Designing a helical minibinder against GreA

How can a small protein grip a surface where greasy side chains lie scattered among acidic ones? The nonpolar patches need covering, while the charges and exposed backbone beside them need polar partners or access to water. That is the problem posed by this site on GreA, a bacterial transcription elongation factor.

Target sequence: MAQEKVFPMTAEGKQKLEQELEYLKTVKRKEVVERIKIARSFGDLSENSEYDSAKEEQAFVEGRVTTLENMIRNAKIIEDDGGSNVVGLGKTVTFVELPDGDEESYTIVGSAEADPFEGKISNDSPIAKSLLGKKVDEEVTVQTPGGEMLVKIVKIS

Starting binder: GKAERERIVRAIVTKEFERLQEQMYERFKAALRELWAEEGGENEEAFNKLYWRLYRDMLEEAEARLFLLRRDLRRALR

Predicted structure:
């Protein structure tokens, strides 16, 4: 039987999801409905690319709403304990590629909070899975789509 | 210096992330058209499974592409 999926996240992460949900329900839904109404007023719907585009946007908005509602309903708040030296959810990991790579930092979060632009990677991604449970100074083989990468963890915060 | 390099890296990564979002949206629309053709448009369960799967797949792809882009840029700008 289908199982309720739990979404670990920070309190700040949940708040951001709630803000996005509010925006979608109060602004984007209305905008898309109006787009559809205007597109339908142009007549021949069988070749109406704006109507098709608006319907697709509607589906995207509704899918996002449903996804956010599920994540928020099943959220499990992770508290920042501040002192762990082991890579875990909510921690920022700094590492260097061996032997002579640059420092890189990523924050490991639940999939609901993932934001690749801000360096927040999902805990179920191959990169995160390779790093979870590891310690400072540990040499770790990280799985990436481009192959294996050897790194050394220099800081966990 | 390092601060200027990181500023440049961030700017380029931002543009690539915007392009990835556009590509992801187009892939979502294409997949949705196929689902609607097959299911008739009122299968909420199938729609939600499709949306979640695509979200997960696109998130993983974005993470990987941006990771590699940052690394390559830092090496090029060293």
């Amino acid at each position: 039987m289908a199982q309720e999926k739990v979404f670990p996240m920070t309190a700040e992460g949940k708040q951001k999801l709630e803000q996005e949900l509010e925006y979608l329900k109060t602004v984007k839904r209305k905008e898309v409905v109006e787009r559809i109404k205007i597109a339908r007023s142009f007549g021949d719907l069988s070749e109406n690319s704006e109507y098709d585009s608006a319907k697709e946007e509607q589906a995207f908005v509704e899918g996002r709403v449903t996804t956010l509602e599920n994540m928020i309903r099943n959220a499990k708040i992770i508290e920042d304990d501040g002192g762990s030296n082991v890579v875990g959810l909510g921690k920022t990991v700094t590492f260097v590629e061996l032997p002579d790579g640059d420092e890189e930092s990523y924050t490991i979060v639940g999939s609901a909070e993932a934001d690749p632009f801000e360096g927040k990677i999902s805990n179920d991604s191959p990169i995160a899975k390779s790093l979870l449970g590891k310690k400072v100074d540990e040499e770790v083989t990280v799985q990436t789509p481009g192959g294996e990468m050897l790194v050394k963890i220099v800081k966990i915060s | 210096g390092k601060a200027e390099r990181e500023r440049i890296v961030r700017a380029i990564v931002t543009k690539e992330f915007e392009r990835l979002q556009e590509q992801m949206y187009e892939r979502f629309k294409a997949a949705l058209r196929e689902l609607w053709a097959e299911e008739g448009g009122e299968n909420e369960e199938a729609f939600n499974k499709l949306y979640w799967r695509l979200y997960r797949d696109m998130l993983e792809e974005a993470e990987a592409r941006l990771f590699l882009l940052r690394r390559d840029l830092r090496r090029a700008l060293r």

Every structure and outcome here comes from computation, with nothing measured in a lab.

The binder has 78 residues and two helices. Each step makes one or two swaps in the current lead, the best design so far, and only improvements carry forward. Residues belong to the binder unless marked as GreA's or the target's.

Q: What happens with F67N and R75H together? Both sit in helix 2, where F67 nestles against target Y106, I127, T144 and M149, and R75 forms a salt bridge with target E97.

A: The variant is a far poorer predicted binder, with no reliable placement on GreA. Losing a large nonpolar ring, a charge pair or both could be responsible.

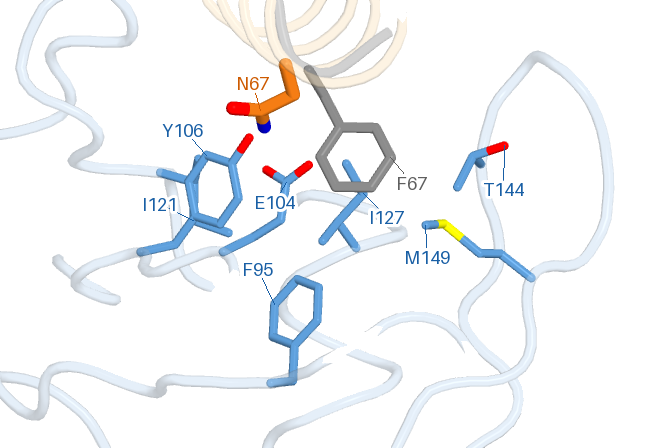
F67N laid onto the earlier pose near target Y106, I127 and M149, with the old side chain gray, the new one orange and target residues blue. Throughout, dashed lines are the polar contacts of just the one model drawn; only those that persist from model to model count as bonds in the text.

Q: How does F17Y fare? In helix 1, F17 rests on P116 and F117 of a GreA loop.

A: It outperforms the start in silico and becomes the current lead. Y17 lies against target F117, and elsewhere R71 gains contact with target M149. The added hydroxyl has no evident partner, so the cause is unclear.

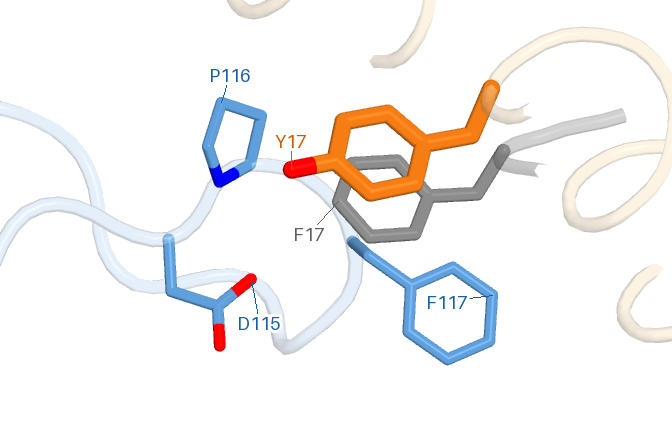
F17Y beside target D115, P116 and F117.

Q: What about R78N? The binder's last residue forms a salt bridge with target D100 and hydrogen-bonds to its backbone.

A: The calculation disfavors it. N78 only grazes target D102, probably lacking the reach and charge to hold this acidic loop.

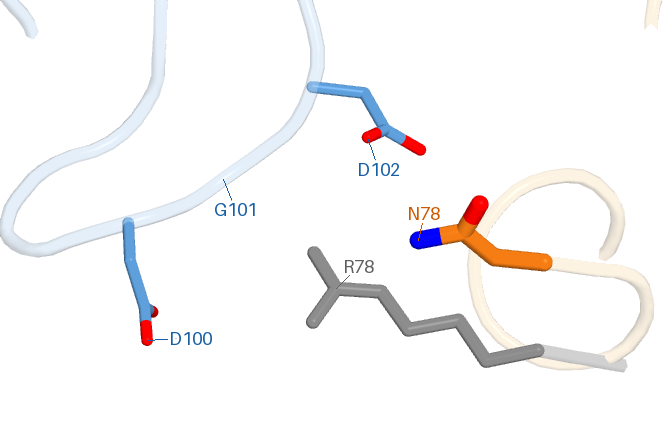
R78N near target D100, G101 and D102.

Q: What does R70I do? From helix 2, R70 hydrogen-bonds to the backbone of target P116 and F117.

A: It is predicted to bind far worse, and no dependable complex emerges. Isoleucine's side chain cannot donate a hydrogen bond, which likely leaves that backbone without a partner.

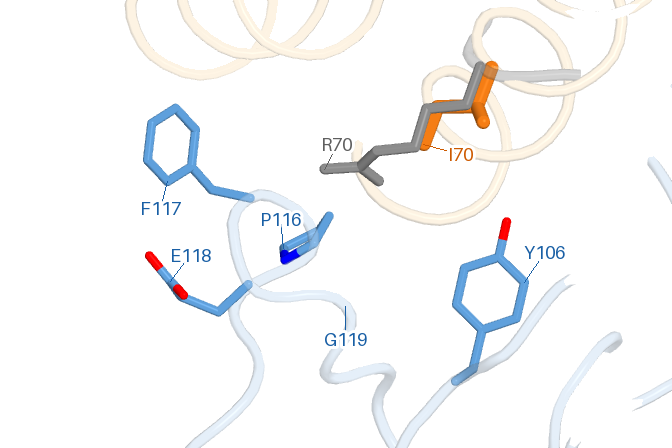
R70I beside target P116, F117 and E118.

Q: And R75L, at the arginine that pairs with target E97?

A: This swap underperforms in silico. L75 makes no lasting contact with GreA, suggesting that the salt bridge contributes.

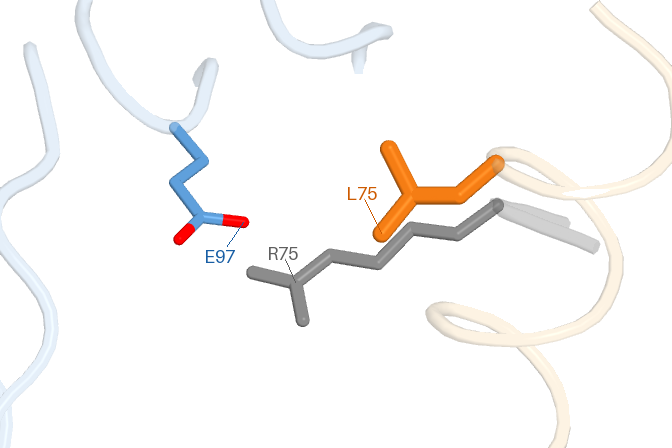
R75L with target E97.

Q: What comes of T14K? This helix 1 threonine touches target F117.

A: The result is a far better predicted binder and takes over as the current lead. K14 still meets target F117, while Y55 gains a hydrogen bond to target R64. Lysine's longer hydrocarbon stretch may cover the aromatic ring better than threonine can.

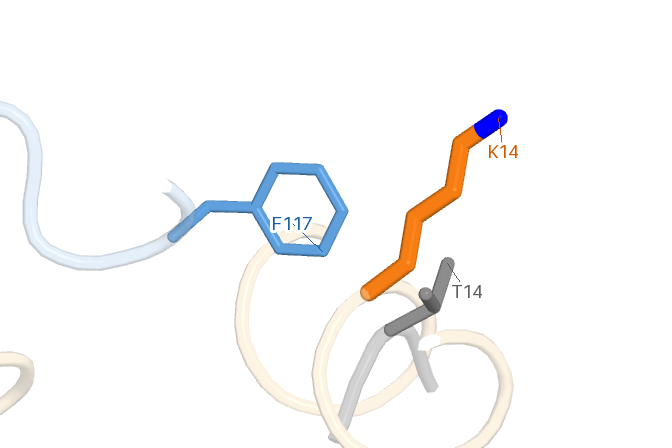
T14K next to target F117.

Q: How does K14L compare, replacing that same lysine against target F117?

A: Predicted binding is about the same, so K14 stays. Leucine also lies on the ring, which suggests that nonpolar reach matters more here than charge.

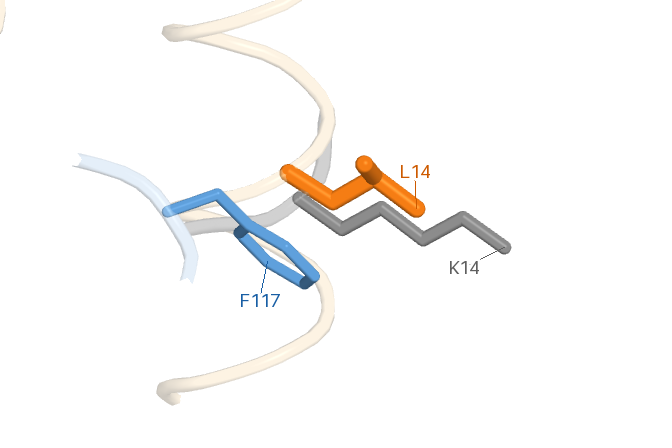
K14L next to target F117.

Q: What if E45D comes with W52F? In helix 2, E45 has no regular partner on GreA, while W52 covers target F7, T67 and M71.

A: The calculation sees little difference, and neither swap is kept. F52 shifts to target Q3, and F47 picks up target A59 and G63. Such gains may offset the contacts lost.

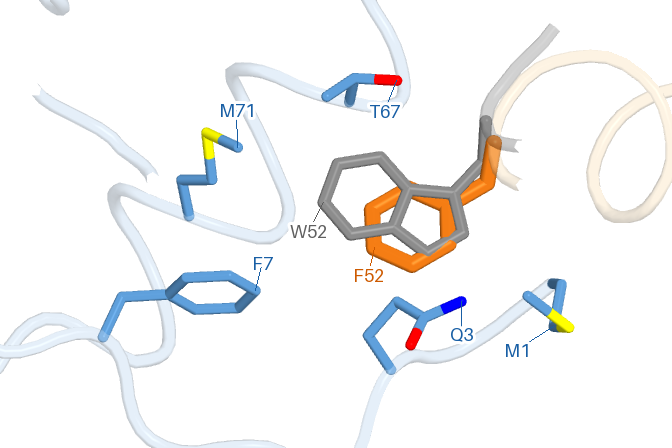
W52F among target Q3, F7, T67 and M71.

Q: How do L59Y and F67L do together? L59, in helix 2, leans on target P116, and F67 sits among target F95, Y106, I127, T144 and M149.

A: The pair is strongly disfavored by the calculation. Y59 touches target A114 and P116, while L67 meets target E104, Y106 and M149 but loses the ring's other partners. An underfilled patch at 67 or excess bulk at 59 could explain it.

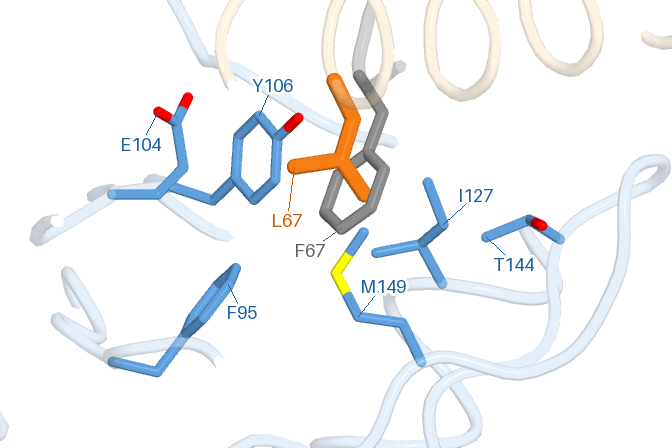
F67L among target F95, Y106, I127 and M149.

Q: What follows from Y55Q? This helix 2 tyrosine lies along target R64 and hydrogen-bonds to it.

A: The variant roughly ties in silico, and Y55 remains. Q55 has no persistent contact, but Y51 gains a hydrogen bond to the backbone of target R64, perhaps compensating.

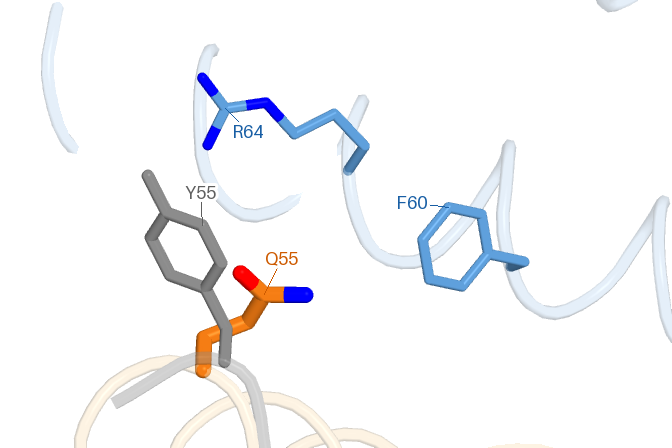
Y55Q near target F60 and R64.

Q: What about L59A alone, at the leucine resting on target P116?

A: It is a much poorer predicted binder. A59 hardly reaches the proline, and M24 and L32 lose contacts along GreA's helix. Leucine may help seat the wider interface.

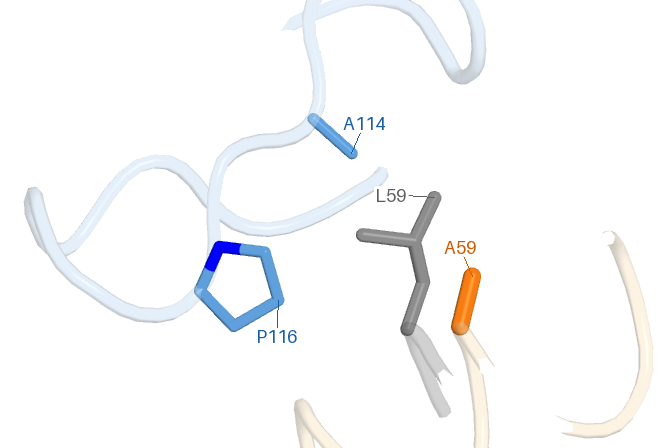
L59A beside target A114 and P116.

Q: And L59M with L66F? Both helix 2 leucines press on target P116.

A: Together they underperform by a wide margin in silico. Both new residues still touch the proline, and M59 adds target A114, but Y17 loses its contact with target P116. Altered shapes may disturb the fit around this loop, though neither swap can be singled out.

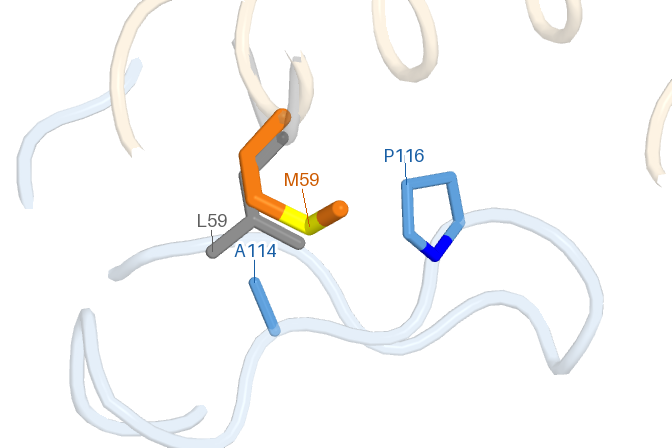
L59M beside target A114 and P116.

Q: What happens with E63S and R70Y? E63, in helix 2, touches target P116 and I121 and hydrogen-bonds to the backbone of target S122. R70 bonds to the backbone of target P116 and F117.

A: Predicted binding hardly moves, and the current lead stands. S63 only brushes GreA, while Y70 hydrogen-bonds to the backbone of target F117. Unlike isoleucine, tyrosine offers a donor, which may be why it is tolerated in this pair.

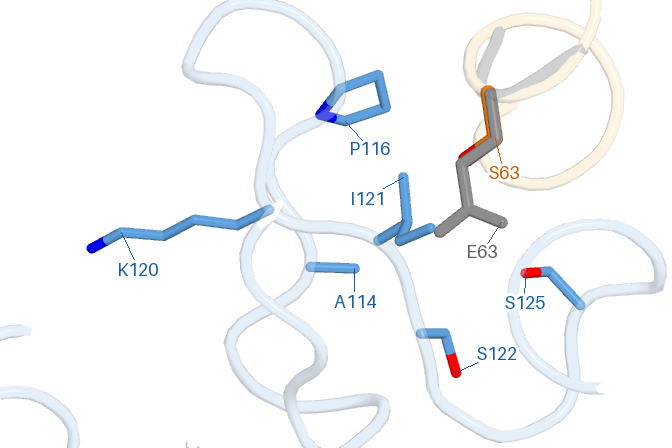
E63S near target P116, I121 and S122.

Q: How do F47E and R56F fare? Neither helix 2 residue has a consistent contact with GreA in the current lead.

A: This design is predicted to bind better, and both swaps join the current lead. F56 settles on target M71, W52 trades that methionine for target N70, and E47 skims target A59. The new nonpolar contact may help, as may replacing a little-used ring with a polar group; the step cannot separate them.

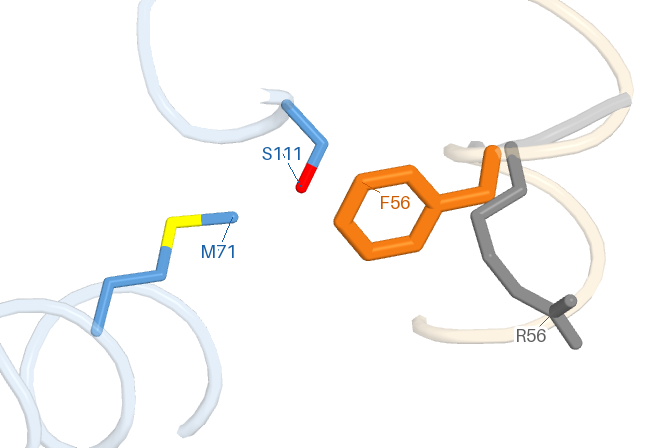
R56F near target M71 and S111.

Q: What do M24R and L32W do in helix 1? M24 contacts target F60, and L32 lies against target E56 and A59.

A: They give a poorer predicted binder and are dropped. R24 finds no stable partner. W32 adds target K55, but W36 loses target E56. Lost cover for the target's ring or crowding between the tryptophans could be the cause.

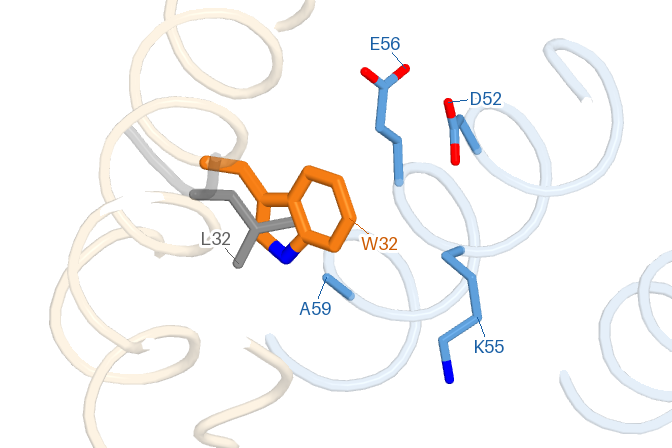
L32W alongside target K55, E56 and A59.

Q: What is the effect of N48A? This helix 2 asparagine touches target T66 and hydrogen-bonds to it.

A: The two designs come out about level in silico, so N48 stays. A48 keeps the contact without the hydrogen bond, which may be worth little where water can substitute.

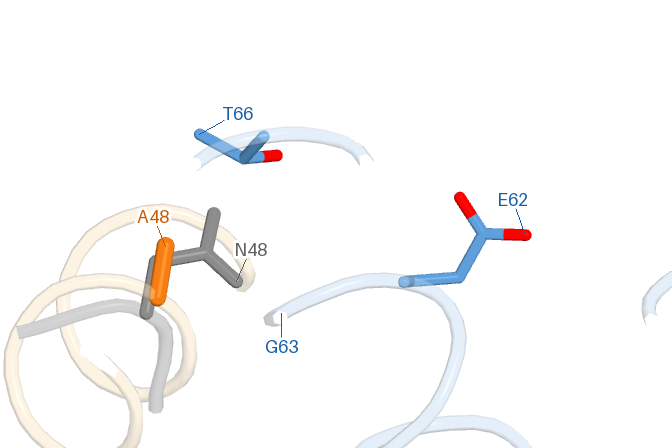
N48A near target E62, G63 and T66.

Q: What does R71P do? R71 forms a salt bridge with target E97 and lies against target M149.

A: The calculation heavily disfavors it and cannot place the binder with confidence. Proline removes the charge and, lacking a backbone NH, probably distorts helix 2 as well.

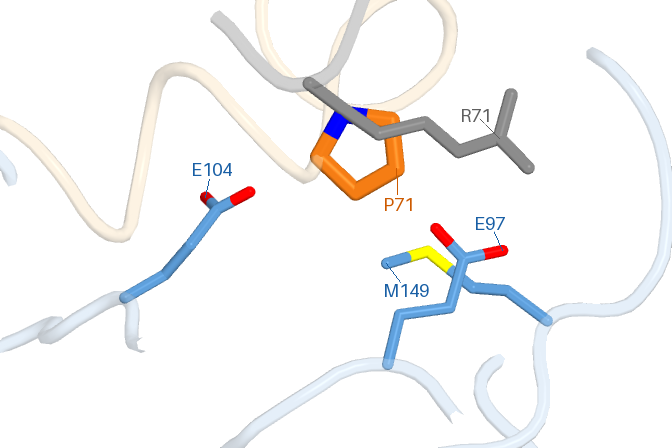
R71P laid onto the earlier pose near target E97, E104 and M149.

The best design of the series carries T14K, F17Y, F47E and R56F. It is predicted to bind far better than the start, with a confidently modelled interface.

Final binder: GKAERERIVRAIVKKEYERLQEQMYERFKAALRELWAEEGGENEEAENKLYWRLYFDMLEEAEARLFLLRRDLRRALR

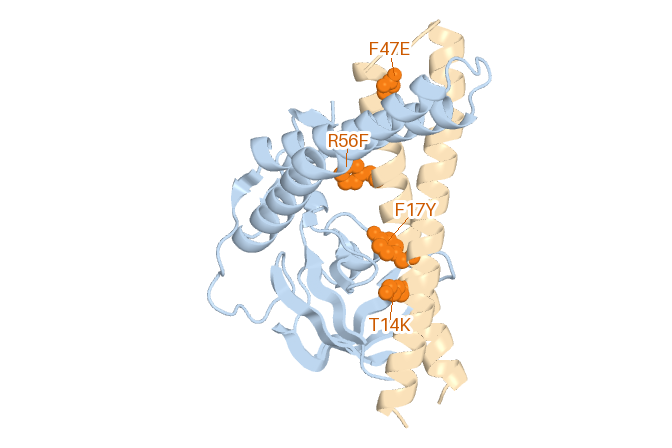
The whole final complex, with GreA pale blue, the binder pale orange and side chains that differ from the start as orange spheres.

The predictions favor a binder that fits closely around GreA's P116 and F117. That means lysine or leucine at binder position 14, tyrosine at 17, leucine at 59 and, apparently, a hydrogen-bond donor at 70. Nearby, F67 fills the patch around target Y106, I127 and M149, although it is only ever changed alongside another residue. Arginines at 71, 75 and 78 answer the acidic E97 and D100 of the target.

Along GreA's helix, the favored design covers target F60 with M24 and aromatic neighbors, and combines F56 on target M71 with glutamate at 47. Binder positions 48 and 55 look more forgiving, as do 45, 52 and 63 in paired swaps. The predictions argue against trimming 59 to alanine, placing a purely nonpolar side chain at 70, removing the C-terminal salt bridges or putting proline into the contact stretch of helix 2.